# Recognition of a phage tail assembly protein by a helical minibinder

The target is a phage tail assembly protein of bacterial origin, or possibly one domain of it.

Target sequence: MEIKLSKEIEFEGKKYAELAIDLDELTGRDLVDAGVEASAITGRPVTDIDKTYQTCVAAKAAKVPPDMLFTLPARDFAKITSRVQNFLLSD

The binder is a small helical protein of 66 residues.

Starting design: SEELYYEYEYLRHEIRRLINRAENEEELEEAVEEIKKLIDEFAEKYPSYRKILLQYMYFYKRQKLQ

The two are predicted to dock like this:
Amino acid sequence: MEIKLSKEIEFEGKKYAELAIDLDELTGRDLVDAGVEASAITGRPVTDIDKTYQTCVAAKAAKVPPDMLFTLPARDFAKITSRVQNFLLSD
Amino acid sequence: SEELYYEYEYLRHEIRRLINRAENEEELEEAVEEIKKLIDEFAEKYPSYRKILLQYMYFYKRQKLQ
């Protein structure tokens, strides 16, 4: 999926007005690894409803570090994490 | 940027490998110092990655000491 950002941001010398987040390209190993990454950030185990976990999953799909996503405007962050949550919890 | 992300992923997994290979506290401290140098070298090119790579290193170091 592609997410239009509410404003242009700059990260690592590059400007972004949108992000490509291809959740369907992820494997189960990607989800497990995102869990390890998120646990390192929070210092505790994470679940499918944890915003840090959802951020790490989105970051893998977008091929960016999670820190970039944490700096997005709150509206964009909430939109991204909500879509990841729906992906993780859908039957 | 895709190449950058894969280099980040490689280093993150290498951090885990280096810590897991340590067999005592002396080797762990040596591994931590080596990892800090690798992170510093990577962060000279990509400063935004420094924080998350350090967080990952300290997470695995903490688990190793348990």
């Amino acid at each position: 999926m592609e997410i239009k950002l509410s404003k242009e941001i700059e990260f690592e010398g590059k400007k972004y007005a949108e992000l490509a987040i291809d959740l369907d390209e992820l494997t189960g190993r990607d989800l497990v690894d995102a869990g390890v990454e998120a646990s390192a950030i929070t210092g505790r185990p994470v679940t499918d409803i944890d915003k840090t976990y959802q951020t790490c999953v989105a970051a893998k799909a977008a091929k960016v570090p999670p820190d970039m996503l944490f700096t997005l405007p709150a509206r964009d962050f909430a939109k991204i994490t909500s879509r990841v949550q729906n992906f993780l919890l859908s039957d | 940027s895709e190449e950058l992300y894969y280099e980040y992923e490689y280093l993150r997994h290498e951090i885990r490998r280096l810590i897991n290979r340590a067999e005592n506290e002396e080797e762990l401290e040596e591994a931590v110092e080596e990892i800090k140098k690798l992170i510093d070298e990577f962060a000279e090119k990509y400063p935004s990655y420094r924080k998350i790579l350090l967080q990952y290193m300290y997470f695995y170091k903490r688990q190793k000491l348990q």

The site on the target combines charged and nonpolar surfaces. One helical stretch presents Asp33 and Glu37 alongside Val36, Ser39, Ala40 and Ile41. Nearby are Lys60 and a loop bearing Lys63, Val64 and Pro65, while Phe11, Glu12 and Lys14 form another part of the site. The binder meets these with its first and third helices.

Every structure and binding outcome here is a computed prediction, with no affinity measurement behind it. Each variant is built on the best design so far, called the reference, and compared with it.

## The first helix and the target's charged residues

Relative to the starting reference, changing the binder's tyrosine 5 to glutamine and arginine 12 to glutamine weakens the predicted association. In the reference, Tyr5 lies against the target's Lys60, Lys63 and Val64, and Arg12 forms a salt bridge with its Asp33. The variant has no reliable modelled pose. Losing either the ring or the charge could be responsible, and neither mutation is kept.

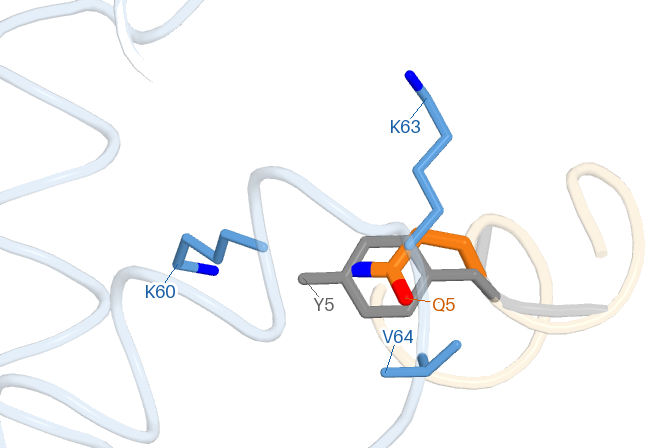
Tyrosine 5 to glutamine, laid onto the earlier pose near Lys60, Lys63 and Val64, with the old side chain gray, the new one orange and target residues blue. Here and below, any dashes link polar atoms that lie close in one sampled model; the discussion ignores those that don't recur across predictions.

For leucine 4 to glutamate, the model reports improved binding, and this variant becomes the reference. Leu4, on the first helix, has no persistent contact with the target. Glu4 comes near the target's Glu12, a pairing that should be repulsive, while the binder's Phe59 gains contact with the target's Gly43. These contacts do not readily explain the improvement.

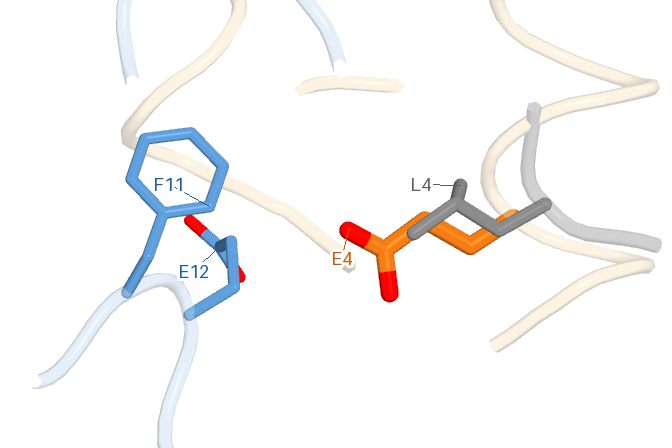
Leucine 4 to glutamate, with the target's Phe11 and Glu12.

Versus the reference, arginine 12 to phenylalanine is predicted to bind worse and is dropped. Arg12 now forms salt bridges with the target's Asp33 and Glu37, although it also sits near the positive Lys60. Phenylalanine touches the same acids but cannot neutralize them. A positive charge at this position appears to be worth more than a nonpolar surface.

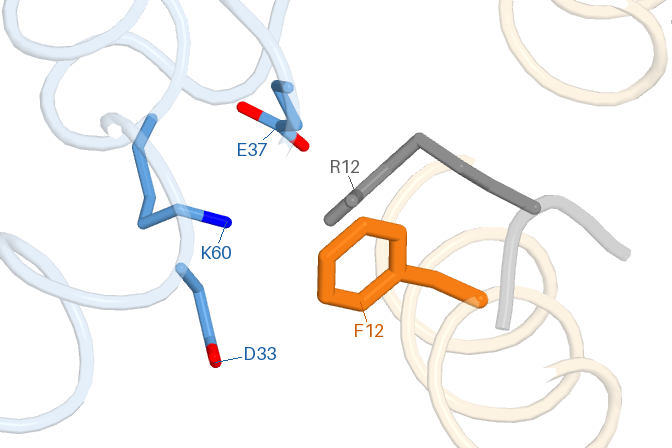
Arginine 12 to phenylalanine, with the target's Asp33, Glu37 and Lys60.

With tyrosine 8 changed to arginine, computed affinity falls far below that of the reference, which stays in place. The binder's Tyr8 hydrogen-bonds to the target's Glu37 and rests against its Pro65. Arginine might seem a natural partner for a glutamate, but the variant cannot be placed with confidence. The position may need a hydrogen-bonding group held precisely on a rigid ring.

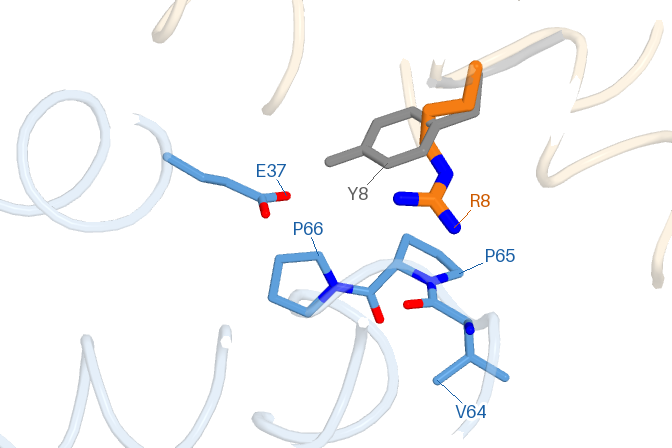
Tyrosine 8 to arginine, laid onto the earlier pose beside the target's Glu37, Val64, Pro65 and Pro66.

## Around the target's Glu37

Relative to the reference, tyrosine 56 to leucine strengthens the predicted association and is carried forward. On the binder's third helix, Tyr56 hydrogen-bonds to the target's Glu37 and contacts Ala40 and Ile41. Leucine gives up that bond and settles against Val36, Glu37 and Ala40, where a compact nonpolar side chain probably fits more easily.

The first helix may also contribute, since the binder's Glu4 gains a salt bridge to the target's Lys14 and Tyr5 a hydrogen bond to Lys60. Some packing against the target's Val64, Pro65 and Glu12 is lost.

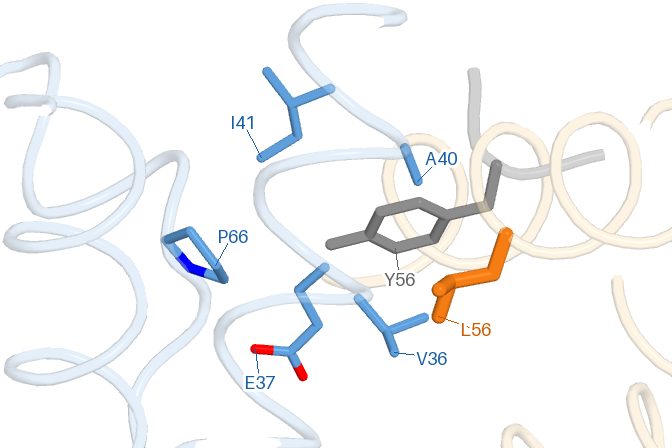
Tyrosine 56 to leucine, with the target's Val36, Glu37, Ala40, Ile41 and Pro66.

The model's verdict on tyrosine 8 to phenylalanine is greatly impaired binding, so tyrosine stays. The mutation removes only the hydroxyl group, and the binder's hydrogen bond to the target's Glu37 dwindles to a glancing contact. Taken with the arginine variant, this suggests that neither a bare ring nor a flexible, charged donor can stand in for tyrosine.

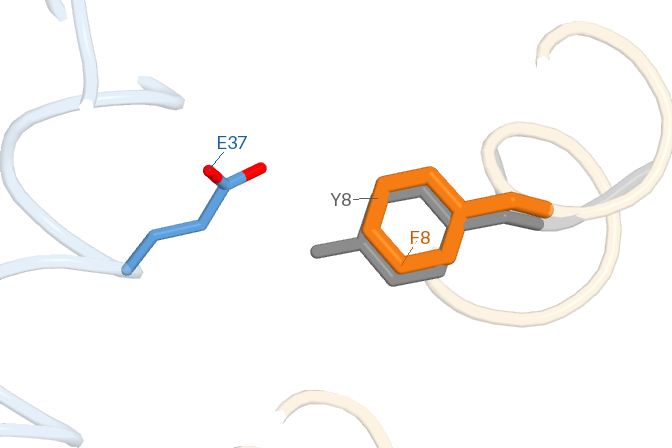
Tyrosine 8 to phenylalanine, with the target's Glu37.

## The third helix and the surface around Pro65

Against the reference, lysine 51 to isoleucine is expected to bind worse and is not retained. Both side chains, on the binder's third helix, only graze the target's Asp67, so direct contacts do not account for the result. Lysine may offer some longer-range attraction to that acid, or simply suit a solvent-facing position better.

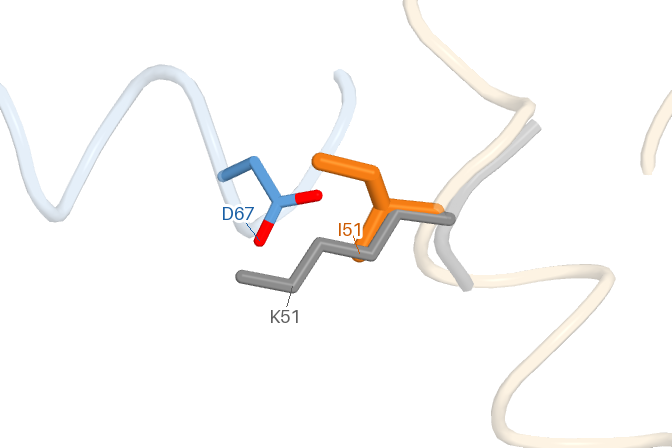
Lysine 51 to isoleucine, with the target's Asp67.

In silico, tyrosine 49 to asparagine lowers affinity sharply relative to the reference and is discarded. The binder's Tyr49 covers Val64 and Pro65 in the target's loop, and aromatic rings often pack well against proline. Asparagine is short and polar, probably unable to cover this patch, and the variant has no dependable pose.

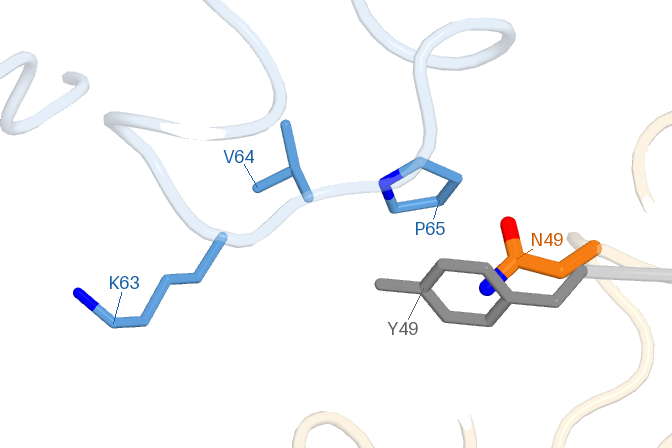
Tyrosine 49 to asparagine, laid onto the earlier pose near the target's Lys63, Val64 and Pro65.

Compared with the reference, serine 48 to phenylalanine together with leucine 56 to phenylalanine greatly weakens the predicted association. At binder position 48, contact with the target's Glu12 and Pro65 becomes contact with Phe11 and Pro65. Phe56 touches the same residues as leucine, but the salt bridge from the binder's Glu4 to the target's Lys14 disappears, as does the packing of Gln55 against Ala40. The added bulk may displace the binder, though neither ring can be singled out. Both mutations are dropped.

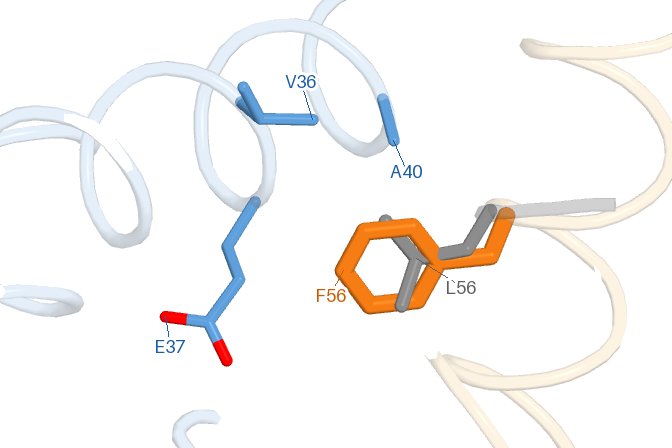
Leucine 56 to phenylalanine, with the target's Val36, Glu37 and Ala40.

## Along the target helix from Asp33 to Ile41

For glutamine 55 to leucine, modelled binding is essentially unaltered, and the reference keeps glutamine. Either side chain lies against the target's Ala40 and Ile41. Elsewhere, the binder's Ser48 gains a backbone hydrogen bond with the target's Glu12, while Leu56 loses touch with Ala40. Greater hydrophobicity seems to bring no net benefit here.

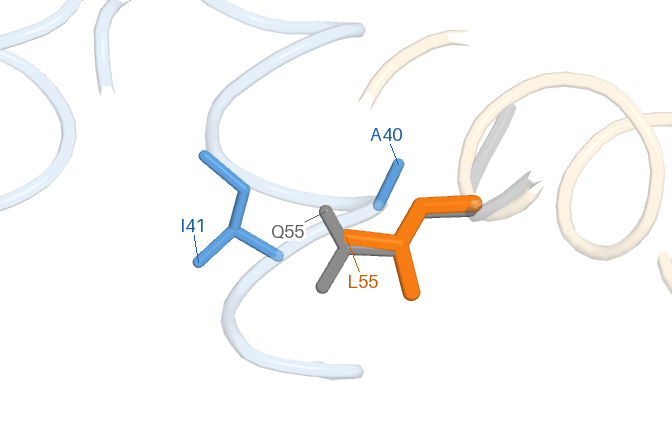
Glutamine 55 to leucine, with the target's Ala40 and Ile41.

Histidine 13 to tyrosine is predicted to bind about as well as the reference and is not adopted. His13, on the first helix, scarcely reaches the target's Asp33, whereas tyrosine packs against it and forms a hydrogen bond. However, the binder's neighboring Arg12 loses its salt bridge to that same aspartate. The variant may merely trade one partner for another.

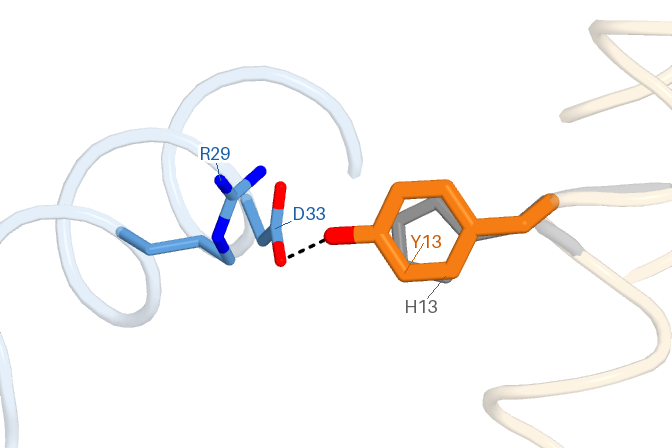
Histidine 13 to tyrosine, with the target's Arg29 and Asp33.

Computed affinity declines steeply from the reference when glutamate 4 to phenylalanine is combined with phenylalanine 59 to leucine. In the reference, the binder's Glu4 pairs with the target's Lys14, and Phe59 spreads over its Val36, Ser39 and Ala40. The variant removes a charge at one position and a broad ring at the other, and no trustworthy pose emerges. Either loss could matter, and neither mutation is kept.

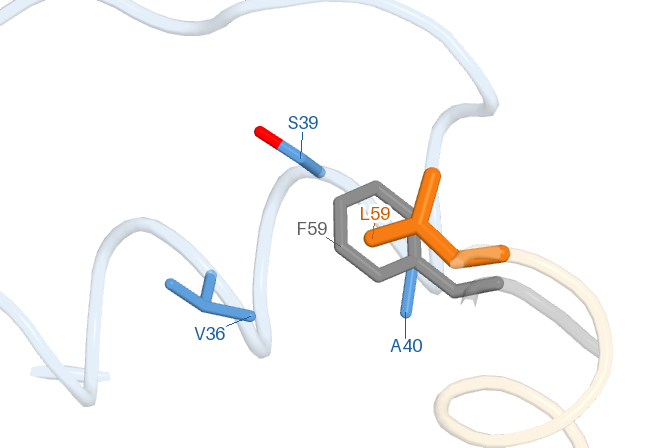
Phenylalanine 59 to leucine, with the target's Val36, Ser39 and Ala40.

Relative to the reference, arginine 12 to lysine strengthens the predicted association and is carried forward. The binder's arginine engages both Asp33 and Glu37 on the target. Lysine keeps the salt bridge and packing with Glu37 alone, and remains close to the target's Lys60. Retaining the positive charge fits the earlier results at this position, but the contacts do not show why lysine surpasses arginine.

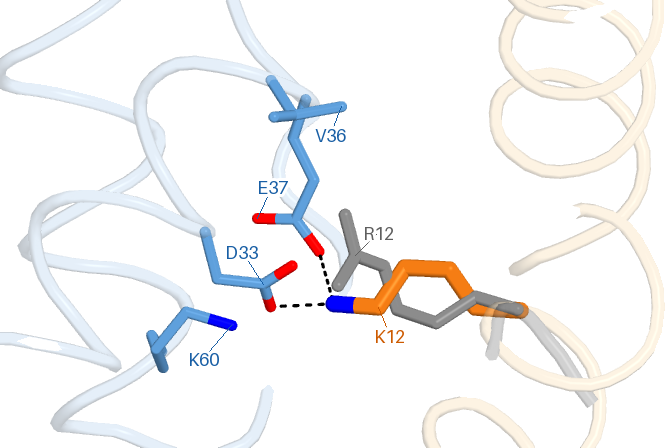
Arginine 12 to lysine, with the target's Asp33, Val36, Glu37 and Lys60.

## The target's loops and the Val36 patch

The model reports improved binding for tyrosine 6 to aspartate together with tyrosine 10 to aspartate, and both enter the reference. The binder's Tyr6 simply rests against the target's Lys63, whereas Asp6 forms a salt bridge with it. The binder's Glu2 also pairs with that lysine, and Tyr5 regains contact with the target's Val64. Position 10 has no lasting target contact in either form. Charge complementarity around Lys63 is a plausible explanation, but the two mutations are not tested separately.

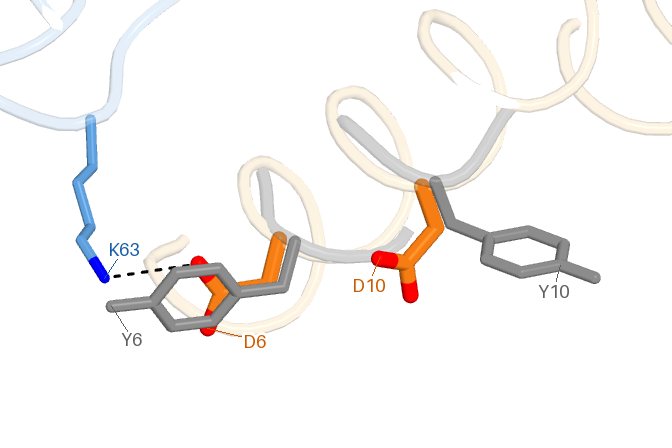
Tyrosine 6 to aspartate and tyrosine 10 to aspartate, with the target's Lys63.

Versus the reference, leucine 56 to arginine is predicted to bind far worse and is set aside. Arginine gains salt bridges to the target's Asp33 and Glu37 and still touches Val36, but it no longer covers Ala40. On the first helix, the binder's Asp6 loses its bridge to the target's Lys63, and Tyr5 leaves Val64. A long, charged side chain seems to disturb the overall fit by more than its new ion pairs can repay.

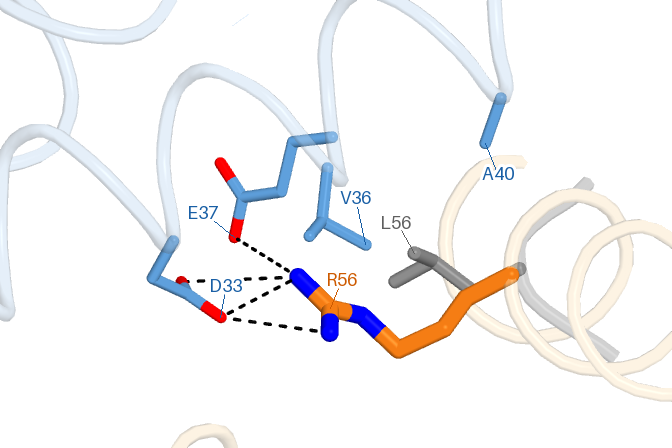
Leucine 56 to arginine, with the target's Asp33, Val36, Glu37 and Ala40.

In silico, serine 48 to threonine lowers affinity relative to the reference, so serine stays. Both residues contact the target's Phe11, Glu12 and Pro65, but in the variant the binder's Leu56 loses contact with the target's Val36. The extra methyl group may shift the third helix, and branching at the beta carbon also makes threonine less comfortable in a helix.

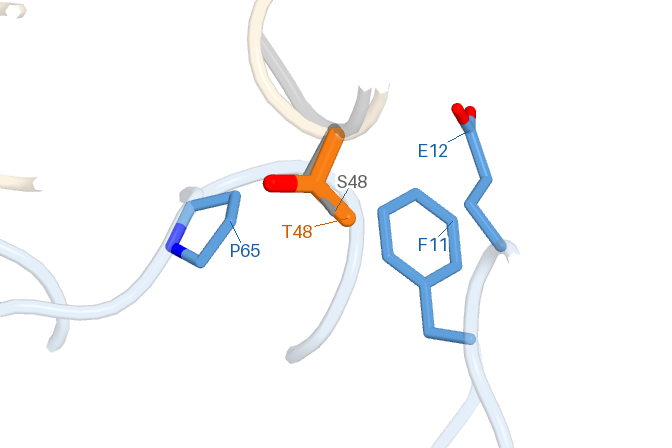
Serine 48 to threonine, with the target's Phe11, Glu12 and Pro65.

## What the target asks of a binder

The best design carries leucine 4 to glutamate, tyrosine 6 to aspartate, tyrosine 10 to aspartate, arginine 12 to lysine and tyrosine 56 to leucine. It is predicted to bind far better than the starting design, and its interface is modelled with confidence.

Final design: SEEEYDEYEDLKHEIRRLINRAENEEELEEAVEEIKKLIDEFAEKYPSYRKILLQLMYFYKRQKLQ

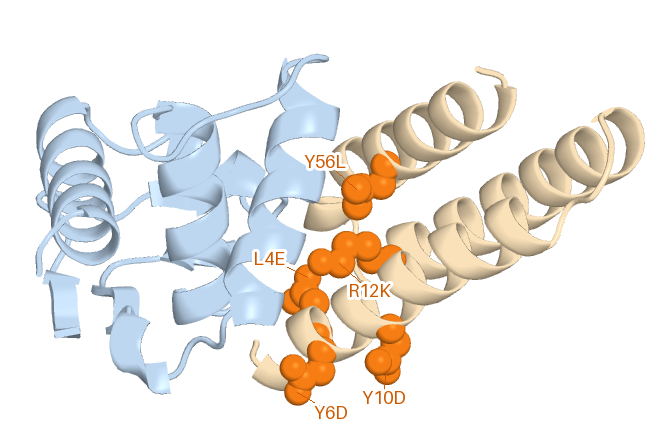
The whole final complex, with the target pale blue, the binder pale orange and side chains that differ from the start as orange spheres.

On the binder's first helix, the predictions favor charges that complement the target: Glu4 by Lys14, Glu2 and Asp6 by Lys63, Glu9 by Lys60, and Lys12 by Glu37. They strongly favor tyrosine at position 8, with its hydroxyl directed at the target's Glu37. Tyr5 lies across the target's Lys60, Lys63 and Val64, though its separate contribution is untested.

On the third helix, they favor a small serine at 48, a tyrosine at 49 over the target's Val64 and Pro65, lysine over isoleucine at 51, and a compact leucine at 56 against the target's Val36 and Ala40. The binder's Ile52, Phe59 and Tyr60 extend this nonpolar face, although none is varied alone. Positions 13 and 55 tolerate the alternatives tried.

The predictions argue against losing the hydroxyl at binder position 8, the positive charge at 12 or the ring at 49, and against enlarging the side chain at 48 or 56. They favor a new salt bridge or hydrogen bond only when it leaves the surrounding fit intact.